# Substitutions in a nanobody against a DUF4326 domain-containing protein

Target, the DUF4326 domain-containing protein of Alteripontixanthobacter maritimus: MTDKQINTRPVRVQLSRKKGWRLPPNTASVARPHKWGNPFVLEWNERLRRFQVIRGGLVLHQCKDRFEAAHFAVSGFDNEIVGNLPVEELRGKNLACWCRLDQPCHADVLLELANPTPSIKAHGGAL

Starting nanobody, numbered sequentially along the chain: QVQLQESGGGLVQPGGSLRLSCAASGTDFNFRDVGWYRQAPGKERELVASIFSPGIKWYAESVEGRFTISRDNVKNTLYLQMNSLKPEDTAMYYCRDNYTASWGQGTQVTVSS

Folding the sequences together gives this model.
């Protein structure tokens, strides 16, 4: 009997509005307004020429560029949100969001936490 | 309160390599959400690489494929391996701990022939 389980770790998928596009198999959306969504949102402020990180109407960060703003939005998600989510429900699923694949996204945090890498000492085990 | 100290900067020729270190001290520090920034003369400070717990890494497009961020939680040290350095990488490099919003004092990297 041969085990075919090799390098099939779940990945990020970018959502698309293109007509006919469909979510791939074994994929869950983690975009807002789903419970997995990141309540820390990015907004370009034309007057200030800054990307703002906003939650609940409050501007939390003023950033030079989108990369930095996306980083802080994910930082907020990791610090304040993800600990209250049942991330194990996402185990083994690809995660889709609107974020470009080359930018920070809260889906990266969800993928990591839902699919922990086994170790010789086991996660949370004795050392 | 965490205290951060960068080291490893210097003068290097184009195409060369440097490894920056950021040593941390203070209570409850573990490098969970940290990054490397740089600031060239006359420019704004910009994020170039970051790590989240347990090991998610992101890179600015300008350094992707050339820079590698890593950490050693036993030594409380964050690293930035910089390869294939270019004159435009010349800057003061800072580490930042996002949890405490703390900055290091910086280490200068100069890439010039």
């Amino acid at each position: 009997m041969t085990d075919k389980q090799i390098n099939t770790r779940p990945v990020r998928v970018q959502l698309s509005r293109k007509k006919g596009w469909r979510l791939p198999p074994n994929t869950a959306s983690v975009a807002r307004p789903h419970k997995w969504g990141n309540p820390f949102v990015l907004e370009w402020n034309e007057r200030l020429r800054r990307f703002q990180v906003i939650r609940g109407g409050l501007v939390l960060h003023q950033c030079k560029d989108r990369f930095e703003a996306a980083h802080f939005a994910v930082s907020g998600f990791d610090n304040e949100i993800v600990g209250n989510l049942p991330v194990e429900e996402l185990r083994g699923k690809n995660l889709a969001c609107w974020c470009r694949l080359d930018q920070p996204c809260h889906a990266d945090v969800l993928l990591e936490l839902a699919n922990p890498t086994p170790s010789i000492k086991a996660h949370g085990g004795a050392l | 309160q965490v205290q951060l100290q960068e080291s490893g900067g210097g003068l290097v020729q184009p195409g060369g390599s440097l490894r920056l270190s950021c040593a941390a001290s203070g209570t409850d520090f573990n490098f969970r959400d940290v990054g490397w920034y740089r600031q060239a003369p006359g420019k704004e400070r910009e994020l170039v690489a970051s790590i989240f717990s347990p090991g998610i890494k992101w890179y600015a497009e300008s350094v992707e494929g050339r820079f590698t961020i890593s950490r050693d939680n036993v030594k409380n040290t964050l690293y930035l391996q910089m390869n294939s350095l270019k004159p435009e990488d010349t800057a003061m490099y800072y580490c930042r701990d996002n949890y405490t919003a703390s900055w290091g004092q910086g280490t200068q990297v100069t890439v010039s022939s």

Every structure and effect reported here came from computational prediction, and none was measured.

Variant 1. When introduced into the starting binder, G55Y+Y59W was predicted to impair binding severely. Both CDR2 positions had been at the margin of the interface, with G55 grazing target E112 and Y59 grazing target F67. The variant could not be placed on the target with confidence, so its new contacts were unknown. Glycine allows backbone angles that other residues tolerate poorly, and tyrosine may have strained the loop, but the bulkier W59 could also have been responsible. The starting design remained the current lead.

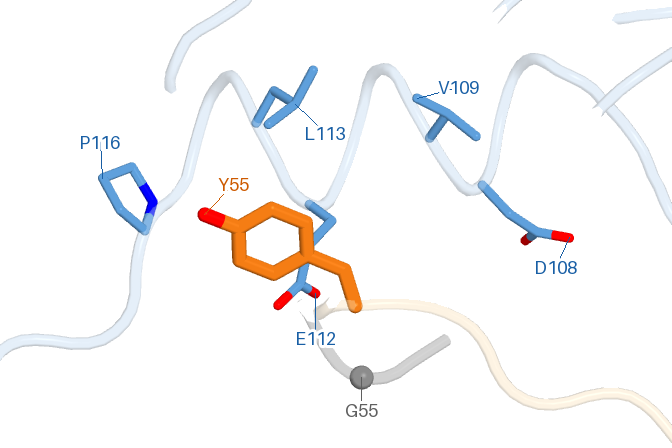
G55Y, with the variant overlaid on the earlier pose, showing the old side chain in gray, the new one in orange and target D108, V109, E112, L113 and P116 in blue. Throughout, dashed lines are the polar contacts of just the one model drawn; the text counts only contacts that most of the models share.

Variant 2. W58N amounted to a major downgrade in predicted binding. In the current lead, W58 of CDR2 had rested against target F67, V74, P104 and D108, and had also formed a hydrogen bond to D108. No reliable complex emerged with asparagine. An amide can donate a hydrogen bond, but it offers little of an indole's broad nonpolar face, so the likely cause was lost packing over this largely hydrophobic patch. W58 was retained.

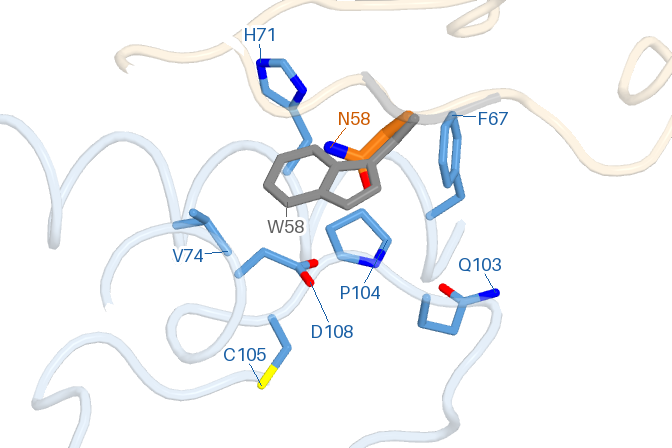
W58N overlaid on the earlier pose, with target F67, H71, V74, P104 and D108 among the residues drawn.

Variant 3. As for V34I+F52Y, the binder ended up binding far worse in the prediction. V34 in CDR1 had made no consistent contact with the target, while F52 in CDR2 had lain against target V74, S75 and V109. The variant's binding mode was uncertain. The added hydroxyl may have fitted poorly beside the two target valines, or the larger I34 may have disturbed the nanobody's own packing. Neither substitution was kept.

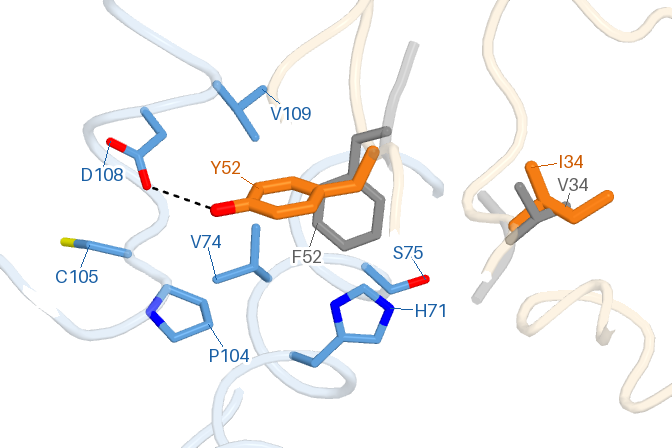
F52Y and V34I, with target H71, V74, S75 and V109 among the residues drawn.

Variant 4. Introducing F52W+Y59W sharply weakened predicted binding, and again no dependable pose was found. Tryptophan required more room than F52 had occupied against target V74, S75 and V109. Together with variant 3, this suggested limited space at binder position 52. However, Y59W had also been present in variant 1, so the substitution at that peripheral position could equally have been at fault. The current lead was unchanged.

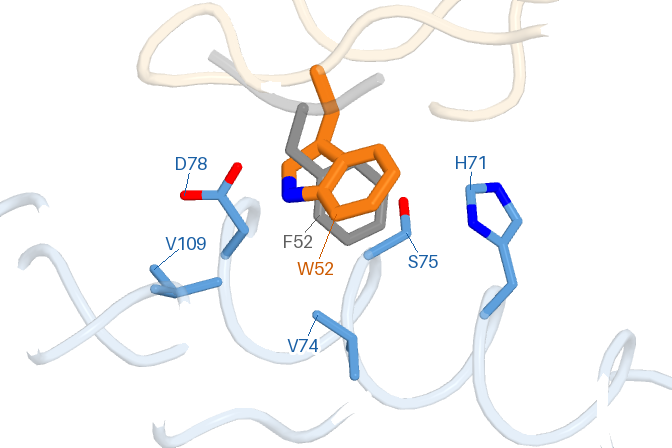
F52W beside target H71, V74, S75, D78 and V109.

Variant 5. S50T+G55K counted as a steep downgrade in modelled binding. Binder S50 in CDR2 had hydrogen-bonded to target H71, and G55 had only brushed target E112. The model could not settle on a complex for this variant. Threonine kept the hydroxyl but added a methyl group that may have crowded the histidine. Lysine might have complemented E112, yet it removed the same flexible glycine as variant 1. The two effects could not be separated, and both substitutions were dropped.

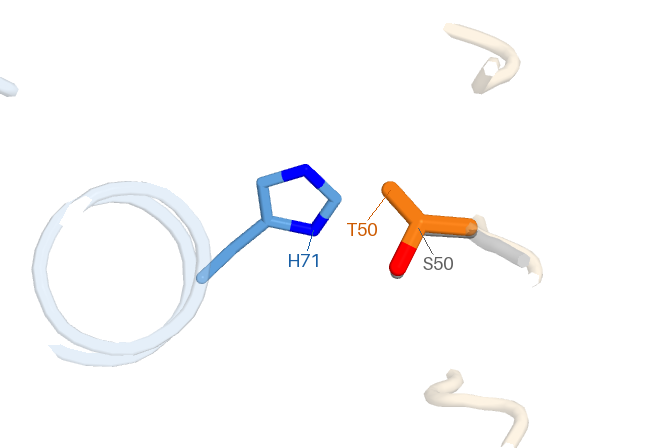
S50T overlaid on the earlier pose, next to target H71.

Variant 6. With D33N+I56K, the binder was predicted to end up binding much worse. In CDR1, D33 had hydrogen-bonded to target H71 and S75, whereas N33 only packed against them and bonded to target D78 instead. In CDR2, I56 had lain against target D108 and V109, while K56 bonded to the backbone of target L101 and brought its positive charge close to target R12. The whole binder shifted. Its R32 gained a salt bridge to target E112, but its framework residue E46 lost one to target K64, and L47 came away from target H71. The new contacts apparently did not make up for the displaced ones and the charge repulsion, and the variant was set aside.

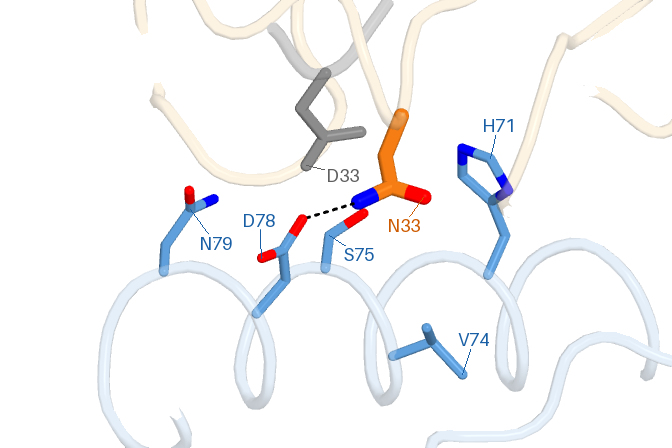
D33N with target H71, V74, S75, D78 and N79.

Variant 7. When introduced into the binder, S53R improved predicted binding. S53 in CDR2 had made no stable contact with the target. R53 formed a salt bridge with target D78 and packed against target E112 and L113. Arginine seemed well suited to this acidic stretch of helical surface, since its long side chain could cover a gap that serine could not and deliver a positive charge at the far end. The S53R variant became the current lead.

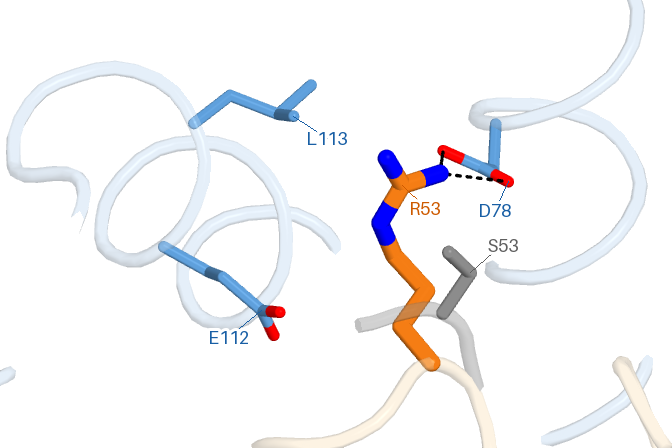
S53R with target D78, E112 and L113.

Variant 8. W58N, now on the background carrying R53, was a clear downgrade in predicted binding. W58 had contacted target F67, H71, V74, P104 and D108, with a hydrogen bond to D108. N58 retained only the packing against F67 and P104. Nearby, binder F52 lost contact with target D78 and V109, and binder E46 no longer packed against target K64. Unlike variant 2, this one yielded an interpretable complex, which supported the inference that asparagine was too small to cover the patch or take over the bond to D108. The current lead kept its tryptophan.

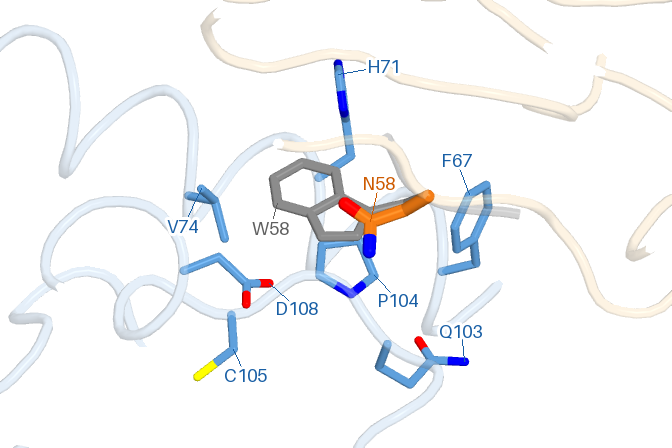
W58N with target F67, H71, V74, Q103, P104, C105 and D108.

Variant 9. As for I56T, the binder ended up with far weaker predicted binding. I56 had packed against target D108, V109 and E112, and T56 exchanged all of this for a hydrogen bond to E112. Packing between binder W58 and target H71, and between binder E46 and target K64, also disappeared. Both side chains are branched near the backbone, but threonine is shorter and more polar. A bond near the solvent was probably poor compensation for the lost nonpolar contact, consistent with the lysine in variant 6 also leaving D108 and V109. I56 stayed.

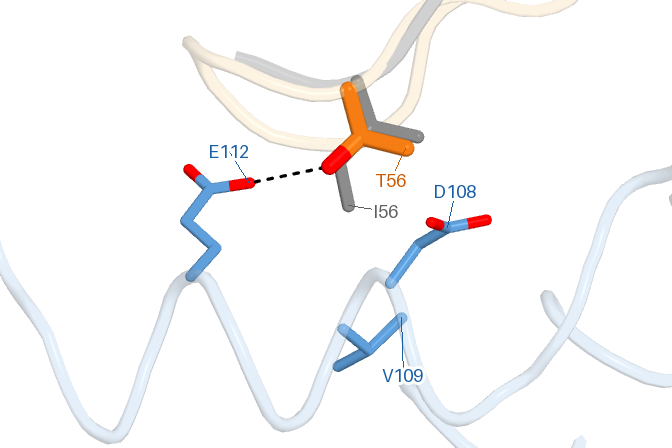
I56T with target D108, V109 and E112.

Variant 10. Placed in the current lead, S50H+N98H greatly impaired computed binding. Binder S50 and the CDR3 residue N98 had each hydrogen-bonded to target H71, and N98 had also touched target F72. Both new histidines kept a bond to H71 and packed against it, but the F72 contact was gone, as was the packing of binder W58 on target H71 and of binder E46 on target K64. These changes did not readily explain so large a drop, although two extra rings around one target histidine may have been too crowded. The pair was not carried forward.

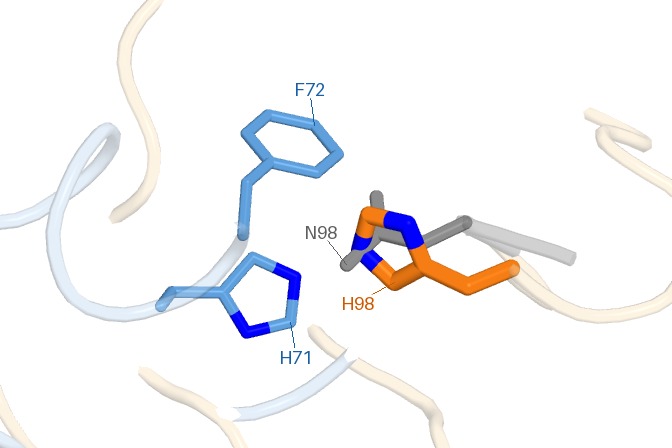
N98H with target H71 and F72.

Variant 11. R96G proved a large downgrade in predicted binding. R96 in CDR3 had only skimmed target F72, and G96 made no persistent contact. The binder nevertheless moved, so that its D33 exchanged a hydrogen bond to target H71 for one to target N79, its Y99 settled against target G76 and N79, and its E44 lost packing on target K64. So light a direct contact could hardly account for the result. The arginine may have supported the shape of the short CDR3, which glycine would have loosened. R96 was retained.

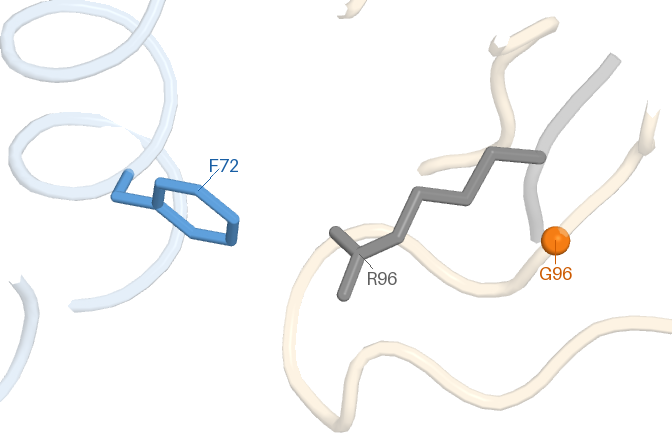
R96G next to target F72.

Variant 12. Given D33T+S50Y, the binder ended up binding far less well in the model. D33 had hydrogen-bonded to target H71 and S75, and S50 to H71. T33 merely packed against H71, and Y50 lay against target F67, H71 and P104, so neither position kept its hydrogen bonds. Binder W58 lost target H71 and V74 and picked up Q103, which suggested that the tyrosine had intruded on its space. Either the lost bonds or this crowding could have caused the decline, and the current lead stood.

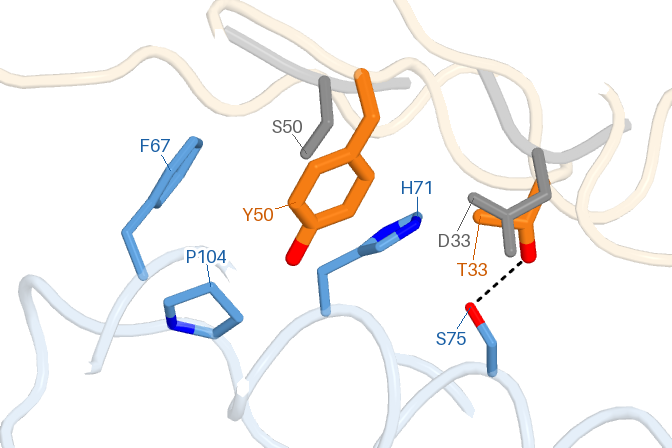
S50Y and D33T with target F67, H71, S75 and P104.

Variant 13. When introduced together, R53W+N98V was predicted to impair binding heavily. R53 had supplied the salt bridge to target D78 and packing against target E112 and L113, while N98 had bonded to target H71 and touched F72. No trustworthy pose was obtained. Tryptophan cannot form a salt bridge and the valine side chain cannot form a hydrogen bond, so each substitution removed a polar anchor, in unknown shares of the total loss. Both were discarded.

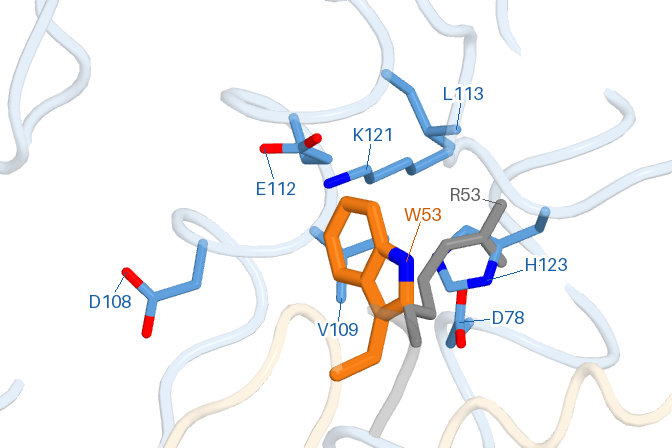
R53W with target D78, D108, V109, E112 and L113 among the residues drawn.

Variant 14. R53Y on its own was a severe downgrade in predicted binding, and the variant could not be confidently positioned on the target. This isolated the effect of position 53. Tyrosine offered bulk and a hydroxyl, but lacked the charge that had paired with target D78 and the flexibility that had let arginine lie along target E112 and L113. Since the original serine had still allowed a defined complex, a rigid ring here probably fitted badly in addition to losing the salt bridge. R53 remained in the current lead.

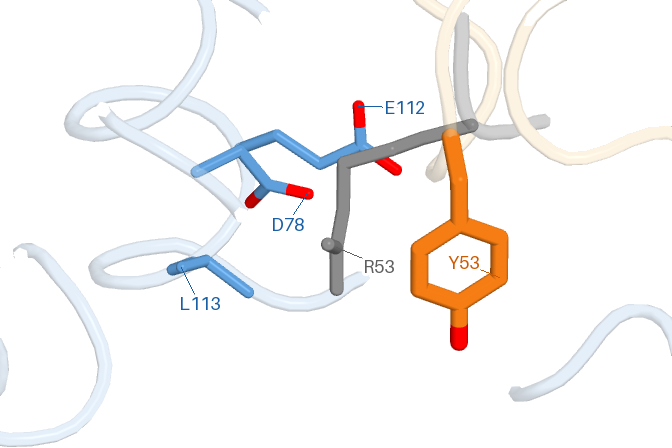
R53Y overlaid on the earlier pose, with target D78, E112 and L113.

Variant 15. As for F52I+N98D, the binder ended up binding better in the prediction. F52 had packed against target S75, D78 and V109, whereas the smaller I52 sat against target H71, V74 and D78. N98 had bonded to target H71 and touched F72, while D98 both hydrogen-bonded to and packed against target H71 and S75. Elsewhere, binder R32 gained a hydrogen bond to target N79. Binder D33 lost its bond to H71 and moved against target D78, close to a like charge, and binder W58 and E46 lost their packing on target H71 and K64, respectively. A compact hydrophobe and a carboxylate able to accept bonds from two partners may have seated the binder more snugly on this helix, though neither substitution was tested alone. Both joined R53 in the current lead.

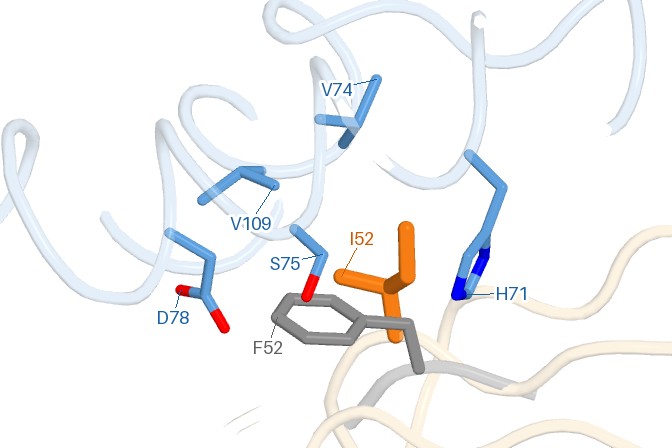
F52I with target H71, V74, S75, D78 and V109.

Variant 16. Adding P54D+W58N strongly reduced predicted binding. P54 in CDR2 had no regular target contact in the current lead, while W58 lay against target F67, D102, Q103 and P104 and bonded to D108. The variant gave no convincing complex. W58N had already been harmful alone on two backgrounds and was a plausible cause by itself. Replacing a rigid proline with a negative charge near an acidic target surface may have added to the loss. Neither substitution was adopted.

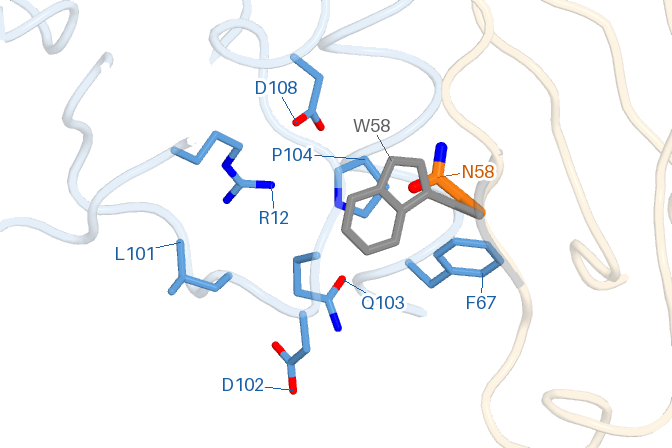
W58N overlaid on the earlier pose, with target F67, D102, Q103, P104 and D108 among the residues drawn.

Variant 17. S50K+R96I registered as a major downgrade in computed binding. Binder S50 had both bonded to and packed against target H71, and R96 by now rested on target F72. The variant's placement was unresolved. Lysine was probably too long for the serine's site, in keeping with the other enlargements there, and isoleucine may not have replaced the arginine's support of CDR3. Their separate effects were unknown, and the current lead was kept.

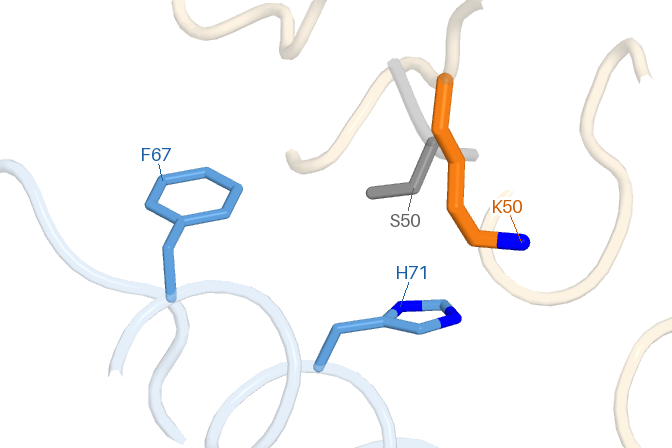
S50K with target F67 and H71.

Variant 18. With Y99I, the binder ended up with about the same predicted binding as before. Y99 in CDR3 had only just reached target N79. I99 packed against that residue, while binder D33 lost its hydrogen bond to it. The gain and loss may have cancelled, or this edge of the interface may simply have mattered little. The substitution was not carried forward.

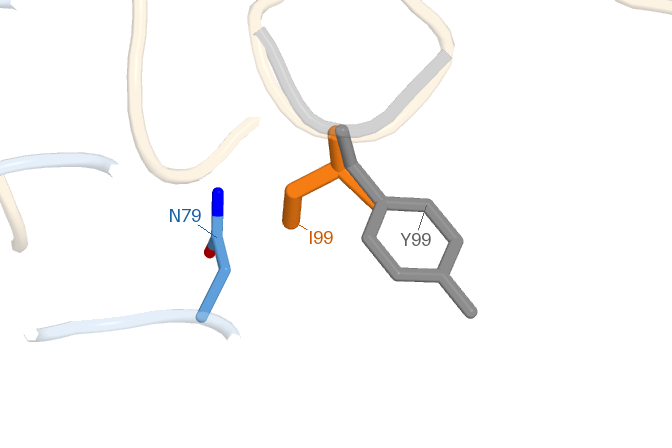
Y99I next to target N79.

The best design overall was variant 15, carrying F52I+S53R+N98D. It had a confidently modelled interface and was predicted to bind far better than the starting nanobody.

Final sequence: QVQLQESGGGLVQPGGSLRLSCAASGTDFNFRDVGWYRQAPGKERELVASIIRPGIKWYAESVEGRFTISRDNVKNTLYLQMNSLKPEDTAMYYCRDDYTASWGQGTQVTVSS

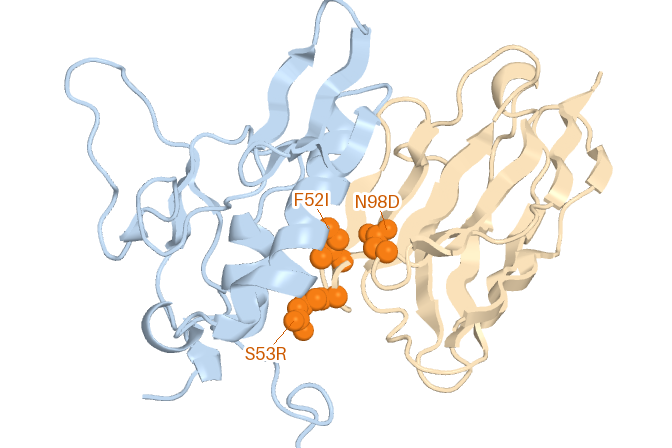
The whole final complex, with the target in pale blue, the binder in pale orange and the side chains that differ from the start as orange spheres.

The predictions favored a binder that met the target helix around H71 and S75 with small polar side chains. Binder S50 bonded to H71, D33 to S75 and N79, and D98 to H71 and S75. Beside these, they favored hydrophobic residues matched to the available space: W58 over target F67 and P104 with its bond to D108, I56 against target D108 and V109, and I52 against target H71 and V74. The support for I52 and D98 applied only to the pair.

At the acidic edge, the predictions favored a long, flexible, positive side chain, with binder R53 pairing with target D78 and binder R32 joining it in the final model. R96 beside target F72 appeared worth keeping. The framework contributed too, although it was never varied: binder Y37, L47 and A60 covered target F67 and E68 between them, and binder E44 and E46 formed salt bridges to target R50 and K64.

The clearest things to avoid, each predicted to be harmful alone, were asparagine at binder position 58, threonine at 56, tyrosine at 53 and glycine at 96. Larger residues at 50, larger aromatics at 52, tryptophan at 59, histidine or valine at 98, and replacements of D33 or G55 were also disfavored, but only in combinations, which left their individual effects uncertain.